Nanobody replacements against a STAS domain-containing protein

The target is a STAS domain-containing protein from Pseudonocardiaceae.

Target sequence: MTLYTKVEMDDDEATVTLTGYAGQEAVLTLDQLISAVALLPVRRLVFDLERLTALPSAGIRSLLMAHQTAGPGLRIEITGARGAVAETIQLSGFSGVSAPPIALVA

Starting nanobody, numbered sequentially along its chain: QVQLQESGGGLVQAGGSLRLSCAASGTEKPPLVTGWYRQAPGKERELVAGISFNGKRVYADSVKSRFTISRDNAKNTVYLQMNSLKPEDTAVYYCAALVGNPGLKVYWGQGTQVTVSS

Backbone model:
């Protein structure tokens, strides 16, 4: 099972959809992907995790770090996390002081 | 396989200029975005500039009026013109490209050193 990625852009927004299952081998690739999509000329970047069934905690931490440290001209949001991915986000004790809230799916 | 080759780094006096190049090979489609990050010793890697396939550009605030990113599609090469260089611009500069969609892949160059002396 591999990680499938897609970007959809609309005006000042880009949505990066992460689909499937990512093992430890995908963590470094995800870090590099996050850095590259931050170069997109948008004001809002959304990581949609609705179809993501698993990601190691190191990969989730990379997303949370990006969410928390995005510059003032770019808002990075994380949405749609379910199951084990959502639980790992919750257990990370994430408290972004300057970042928008993370939207989890109930 | 896509490969990115950086060039144009070096040593320059403060107030001087350098032009970095990032030439991409092994791809038939232009990248969705190509750009530059830099990393100084003991600091985290930071965004410098990016240019998307449709020509829109992004710059870090610290370089906005001094650096210009551009692209030559015929040569599949992205340029970073760096003017009015300051010692704080000293870093290794890395080219990055986002290729494909769907099925995104990221490629990074090996880095080129830029050193600005006072």
């Amino acid at each position: 099972m591999t990680l499938y990625t897609k970007v959809e852009m609309d005006d000042d927004e880009a949505t990066v959809t992460l689909t499937g299952y990512a093992g430890q081998e995908a963590v470094l690739t995800l870090d590099q992907l996050i850095s590259a999509v931050a170069l997109l000329p948008v004001r809002r970047l959304v990581f949609d995790l609705e179809r993501l069934t698993a990601l190691p905690s190191a990969g989730i931490r990379s997303l949370l770090m990006a969410h928390q440290t995005a510059g003032p001209g770019l808002r990075i949001e994380i949405t749609g996390a379910r199951g084990a991915v959502a639980e790992t986000i919750q257990l990370s004790g994430f408290s972004g002081v300057s970042a928008p809230p993370i939207a989890l799916v109930a | 396989q896509v490969q990115l080759q950086e060039s144009g780094g070096g040593l320059v006096q403060a107030g001087g200029s350098l032009r970095l190049s990032c030439a991409a090979s092994g791809t038939e489609k232009p990248p969705l975005v190509t750009g530059w990050y830099r990393q100084a010793p003991g600091k985290e890697r930071e965004l410098v500039a990016g240019i998307s396939f449709n020509g829109k550009r992004v710059y870090a605030d610290s370089v906005k009026s001094r650096f210009t990113i551009s692209r030559d599609n015929a040569k599949n090469t992205v340029y970073l013109q760096m003017n009015s260089l300051k010692p704080e611009d000293t870093a290794v500069y890395y080219c990055a490209a986002l290729v494909g969609n769907p099925g995104l892949k990221v490629y990074w160059g090996q880095g080129t050193q830029v050193t600005v002396s006072s």

All structures and binding outcomes here are computed predictions, not laboratory measurements.

1. In the binder's CDR2, Lys56 rests against target Pro41. With Lys56Gly, would the binder hold the target more firmly?

Result: No, far less firmly, the prediction says, so the starting design remains the template. The candidate has no reliable placement on the target, suggesting that CDR2 needs an anchor near the Pro41 loop.

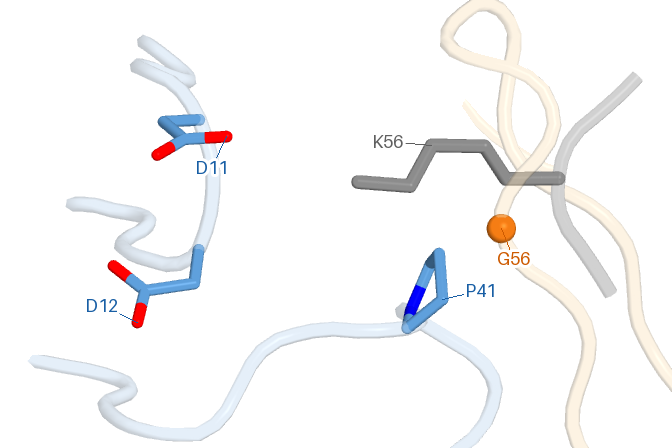
Lys56Gly near target Asp11, Asp12 and Pro41, with the old side chain gray, the new one orange and target residues blue. In every panel, a dashed line is a polar contact in that particular model; the description keeps to bonds found in a majority of the models.

2. In CDR3, Gly103 and Leu104 hydrogen-bond through their backbones to target Thr5, and the leucine also contacts target Lys6, Val7 and Leu33. How does Gly103Asn/Leu104Ala affect recognition?

Result: Predicted recognition improves, and this candidate becomes the template. Both residues pair with the backbone of Thr5, and Asn103 adds contact with target Tyr4, while the leucine's packing disappears. Backbone pairing may matter more than bulk along this strand, though neither replacement can be credited alone.

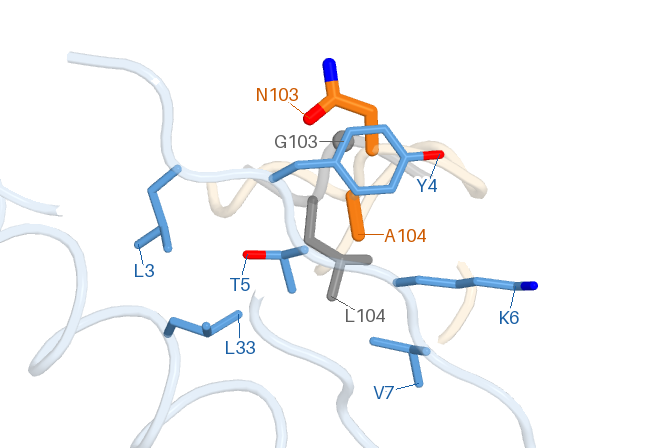
Gly103Asn/Leu104Ala beside target Leu3 to Val7 and Leu33.

3. Val106 in CDR3 lies against Gln32, Leu33 and Ala36 of a target helix. Does Val106Gly improve, impair or maintain binding?

Result: It is predicted to improve binding and joins the template. Glycine only grazes those residues, but binder Leu98 regains a contact with Ala36. Removing the side chain may let the loop settle more comfortably against the helix.

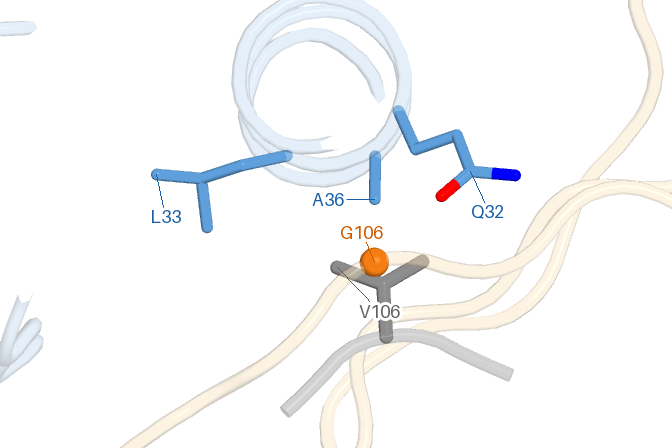
Val106Gly beside target Gln32, Leu33 and Ala36.

4. In CDR3, Pro102 brushes target Tyr4 and Thr5, while Asn103 contacts Tyr4 and pairs with the Thr5 backbone. Following Pro102Tyr/Asn103Leu, how does the binder compare with the template?

Result: Modelled binding is comparable, and the template stays. Tyr102 makes little contact, and Leu103 keeps Tyr4 but loses the backbone bond. Binder Ala104 gains packing against target Thr5 and Val7, so gains and losses may cancel.

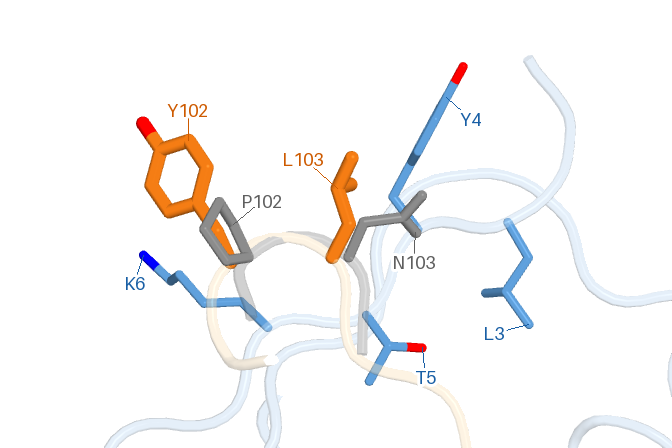
Pro102Tyr/Asn103Leu beside target Leu3 to Lys6.

5. In CDR2, Gly50 and Val58 lightly touch target Leu39, and Val58 also skims Pro41. Would Gly50Asn/Val58Trp give a firmer hold?

Result: No, the predicted hold is far weaker, and the pair is dropped. Asn50 contacts Leu39 and hydrogen-bonds to its backbone, but Trp58 finds no lasting partner. The added bulk may fit poorly, although the contacts do not explain so large a loss.

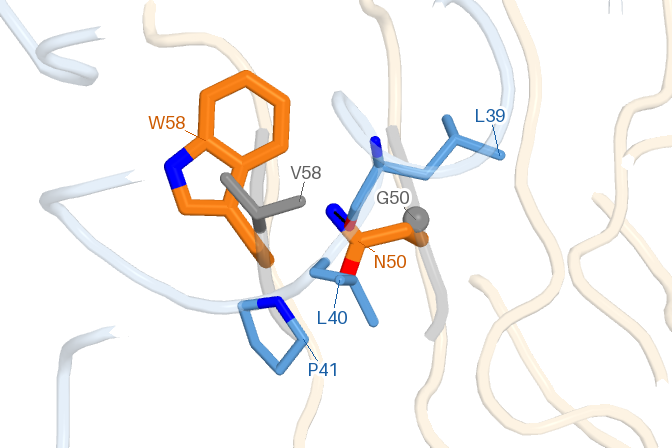
Gly50Asn/Val58Trp beside target Leu39, Leu40 and Pro41.

6. Val33 in CDR1 nestles against target Leu39 and Leu40. What does Val33Tyr do to recognition?

Result: Predicted recognition suffers greatly, so valine stays. The binder shifts, with Tyr33 meeting target Leu40 and Pro41. Framework Tyr37 loses target Ser35, and framework Arg45 loses its salt bridge to target Asp31. The ring is probably too large to fit without displacing these contacts.

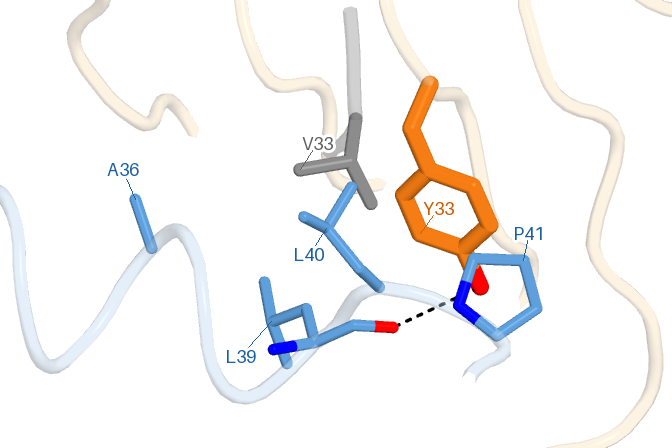
Val33Tyr beside target Ala36, Leu39, Leu40 and Pro41.

7. In CDR3, Asn101 touches target Val7 and hydrogen-bonds to its backbone, while Ala104 pairs with target Thr5. Is Asn101Tyr/Ala104Tyr likely to improve, impair or maintain binding?

Result: It is expected to maintain binding, leaving the template unchanged. Tyr101 has no stable contact, but Tyr104 keeps the backbone pairing and leans on Val7, perhaps compensating. Position 104 apparently has room for a large side chain.

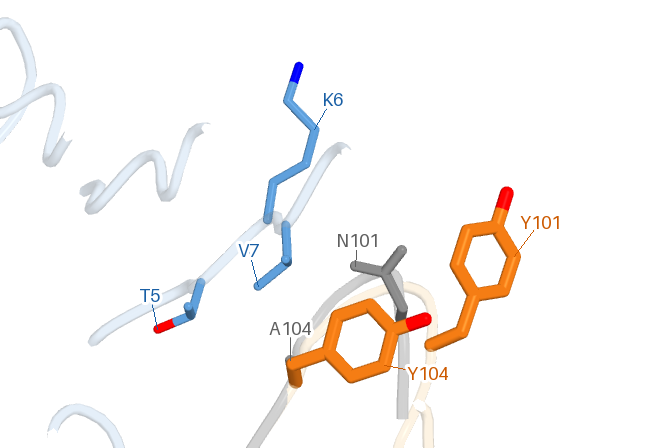
Asn101Tyr/Ala104Tyr beside target Thr5, Lys6 and Val7.

8. Binder Ala104 pairs with target Thr5, and Gly106 skims target Gln32, Leu33 and Ala36. After Ala104Asp/Gly106Lys, how does binding compare with the template's?

Result: It is computed to be far worse, and neither replacement is kept. No dependable binding arrangement emerges. Placing charges beside a largely nonpolar surface may be costly, but either replacement could be responsible.

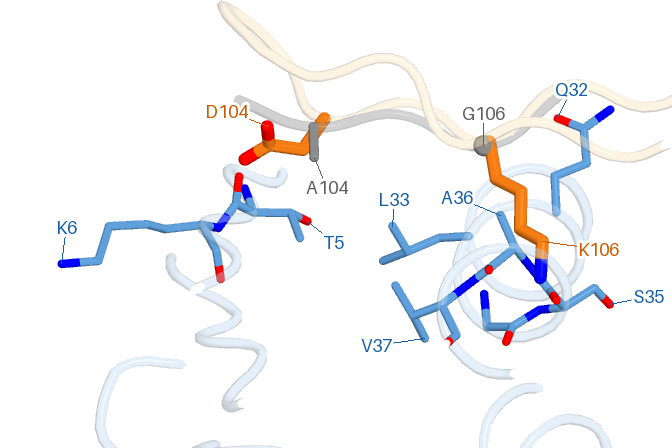
Ala104Asp/Gly106Lys laid onto the template's pose, beside target Thr5, Lys6 and Gln32 to Val37.

9. Binder Val33 contacts target Leu39 and Leu40, and Ala104 bonds to the backbone of target Thr5. With Val33Leu/Ala104Ser, would the binder grip more tightly?

Result: No, the modelled grip is far looser, and the template stands. Ser104 still bonds to Thr5, but Leu33 meets target Ala36 instead of the leucines. A longer side chain may not suit that patch, although the serine's effect cannot be separated.

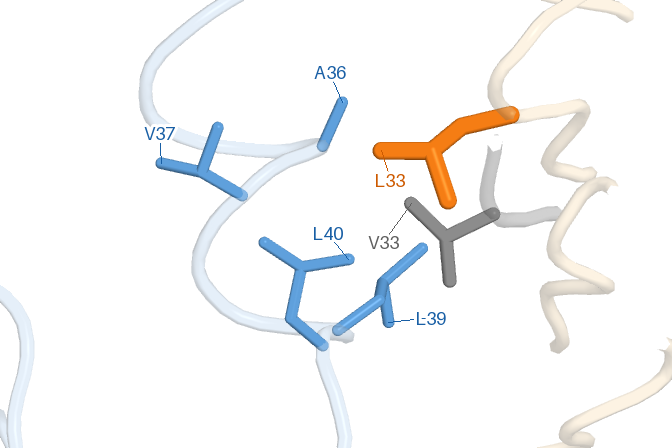
Val33Leu beside target Ala36, Val37, Leu39 and Leu40.

10. In the current template, Lys56 contacts target Pro41 and hydrogen-bonds to its backbone. How does Lys56Asn affect recognition?

Result: Predicted recognition looks essentially the same, and the template keeps lysine. Asn56 loses the hydrogen bond but still rests on Pro41, suggesting that this contact matters more than the bond or the positive charge.

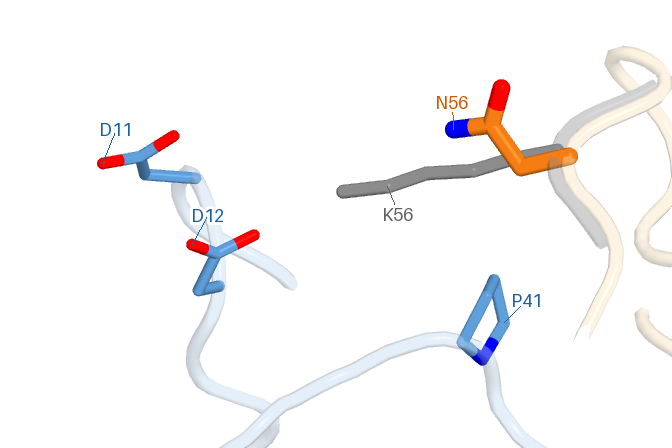
Lys56Asn near target Asp11, Asp12 and Pro41.

11. Binder Val33 sits against target Leu39 and Leu40, while Gly50 just reaches Leu39. Does Val33Ile/Gly50Arg improve, impair or maintain binding?

Result: It is predicted to impair binding severely and is discarded. The candidate cannot be placed on the target with confidence. Both replacements add bulk near Leu39, so crowding is a plausible cause.

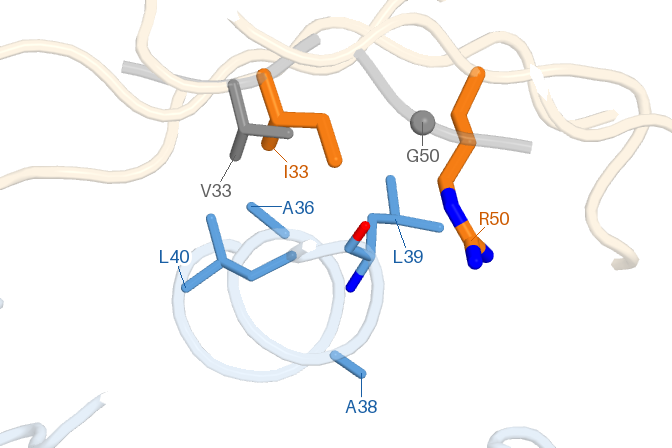
Val33Ile/Gly50Arg beside target Ala36, Ala38, Leu39 and Leu40.

12. Gly35 in CDR1 makes only faint contact with target Leu39. Following Gly35Gln, how does the candidate compare with the template?

Result: Its predicted binding is far worse, so glycine stays. Gln35 hydrogen-bonds to target Gln32 and contacts Ala36, but the binder now sits differently. The original arrangement probably has no room for this side chain.

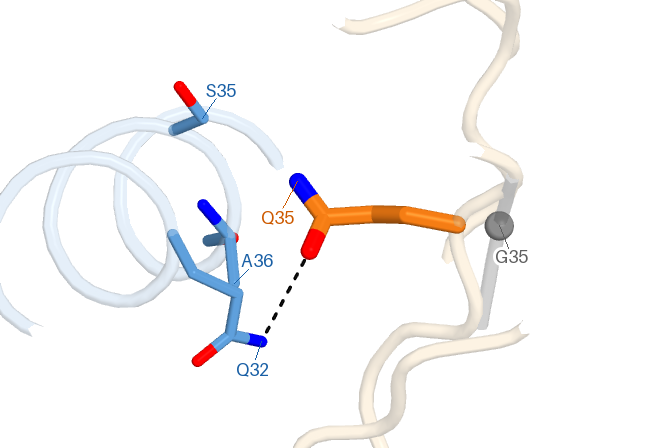
Gly35Gln beside target Gln32, Ser35 and Ala36, with the old binder laid onto the candidate's pose.

13. Binder Lys56 touches and hydrogen-bonds to target Pro41, while Val58 grazes target Leu39 and Pro41. Would Lys56Gly/Val58Arg make the binder hold on more firmly?

Result: Yes, a firmer hold is predicted, and both replacements enter the template. Gly56 scarcely reaches Pro41, but Arg58 hydrogen-bonds to the backbones of target Ala38, Leu40 and Val42 and lies against Pro41 and Leu74. Framework Leu47 also gains contacts with target Ala38 and Thr69. Arginine suits exposed carbonyls at a helix end, and may supply the anchor that was missing when Lys56Gly came alone.

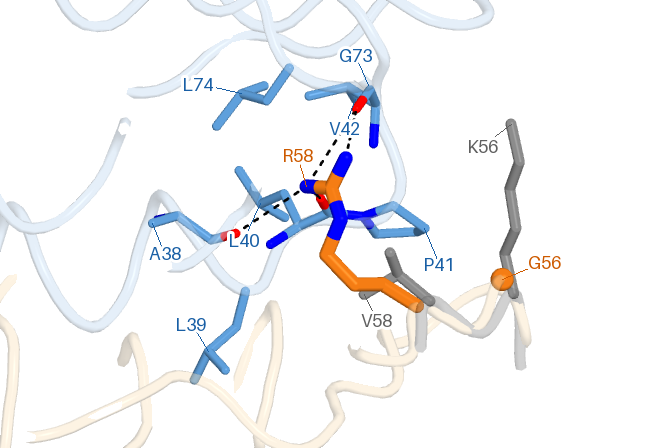
Lys56Gly/Val58Arg beside target Ala38 to Val42, Gly73 and Leu74.

14. Binder Gly56 brushes target Pro41, and Arg58 bonds to the target backbone around it. What is the effect of Gly56Lys/Arg58Phe on recognition?

Result: Modelled recognition suffers, and the template is retained. Lys56 recovers its Pro41 contacts, but Phe58 makes no persistent contact. An aromatic ring cannot donate arginine's hydrogen bonds, which likely explains the loss.

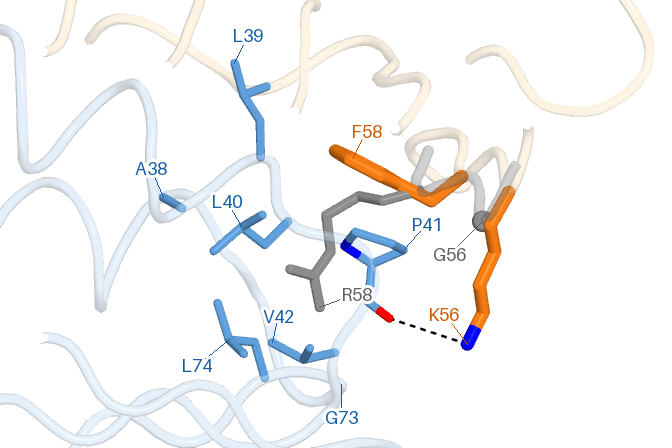
Gly56Lys/Arg58Phe beside target Ala38 to Val42, Gly73 and Leu74.

15. Binder Arg58 bonds to target Ala38, Leu40 and Val42, while Gly106 lightly touches the target helix. Is Arg58Lys/Gly106Phe likely to improve, impair or maintain binding?

Result: It is expected to impair binding greatly and is not carried forward. Lys58 contacts target Leu39 and Pro41 but keeps only the Ala38 bond. Phe106 presses against target Gln32 and Ala36, and binder Arg45 loses its salt bridge. Lysine's more limited hydrogen bonding and bulk at 106 may both contribute.

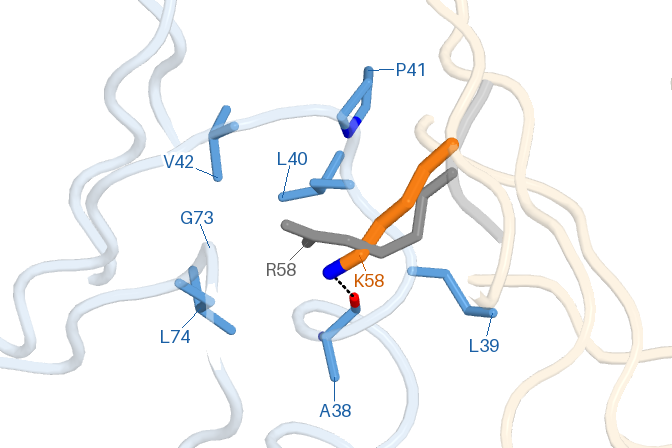
Arg58Lys beside target Ala38 to Val42, Gly73 and Leu74.

16. Binder Val33 contacts target Leu39 and Leu40, and Pro102 skims target Tyr4 and Thr5. After Val33Thr/Pro102Gly, how does the binder compare with the template?

Result: Predicted binding is comparable, and the template stays. Thr33 keeps the Leu40 contact, and the Gly102 backbone bonds to Tyr4, while binder Asn101 loses target Val7. Threonine may be tolerated because it resembles valine in size and branching.

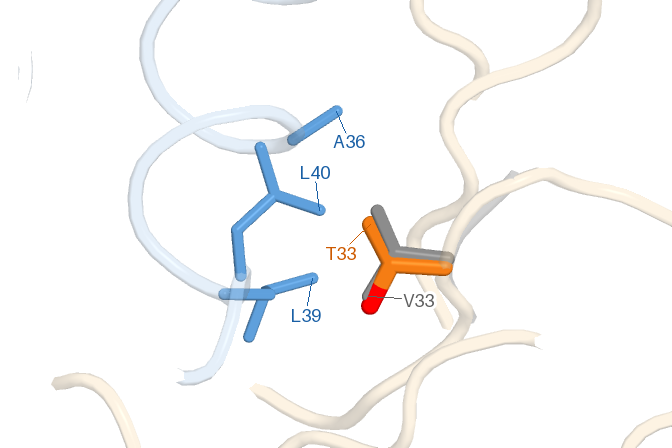
Val33Thr beside target Ala36, Leu39 and Leu40.

The best design overall is candidate 13, carrying Lys56Gly/Val58Arg/Gly103Asn/Leu104Ala/Val106Gly. It is predicted to bind far better than the starting nanobody, and its interface is modelled with confidence.

Final sequence: QVQLQESGGGLVQAGGSLRLSCAASGTEKPPLVTGWYRQAPGKERELVAGISFNGGRRYADSVKSRFTISRDNAKNTVYLQMNSLKPEDTAVYYCAALVGNPNAKGYWGQGTQVTVSS

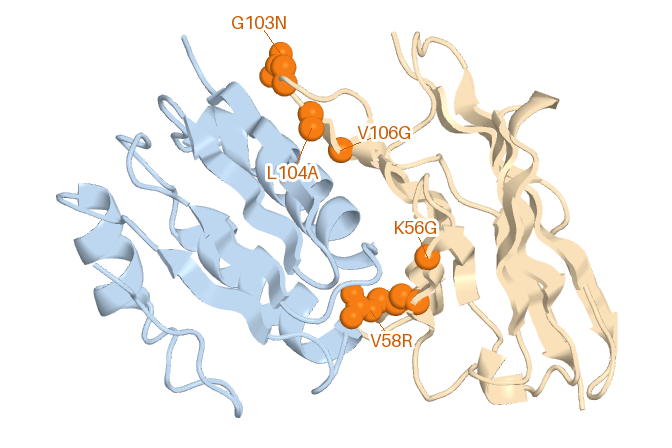
The final complex, with the target pale blue, the binder pale orange and side chains that differ from the start as orange spheres.

Against this target, the predictions favor a binder that engages exposed backbone. Arginine at binder position 58 serves the stretch from target Ala38 to Val42; without it, position 56 appears to need a side chain that reaches Pro41. Binder positions 103 and 104 pair with target Thr5, with asparagine and alanine favored together, although this part of CDR3 tolerates varied side chains.

The favored design also keeps a compact, valine-sized residue at 33 against the target's leucines, hydrophobic Leu98 against target Val7, Ala36 and Val37, and glycine at 106. Framework Tyr37, Arg45, Leu47 and Trp108 line the target's helices, with Arg45 bridging to target Asp31. The predictions disfavor added bulk at 33 and 35. On the less certain evidence of paired replacements, they also disfavor enlarging 50 or 106, charging 104 and 106 together, and giving up Arg58.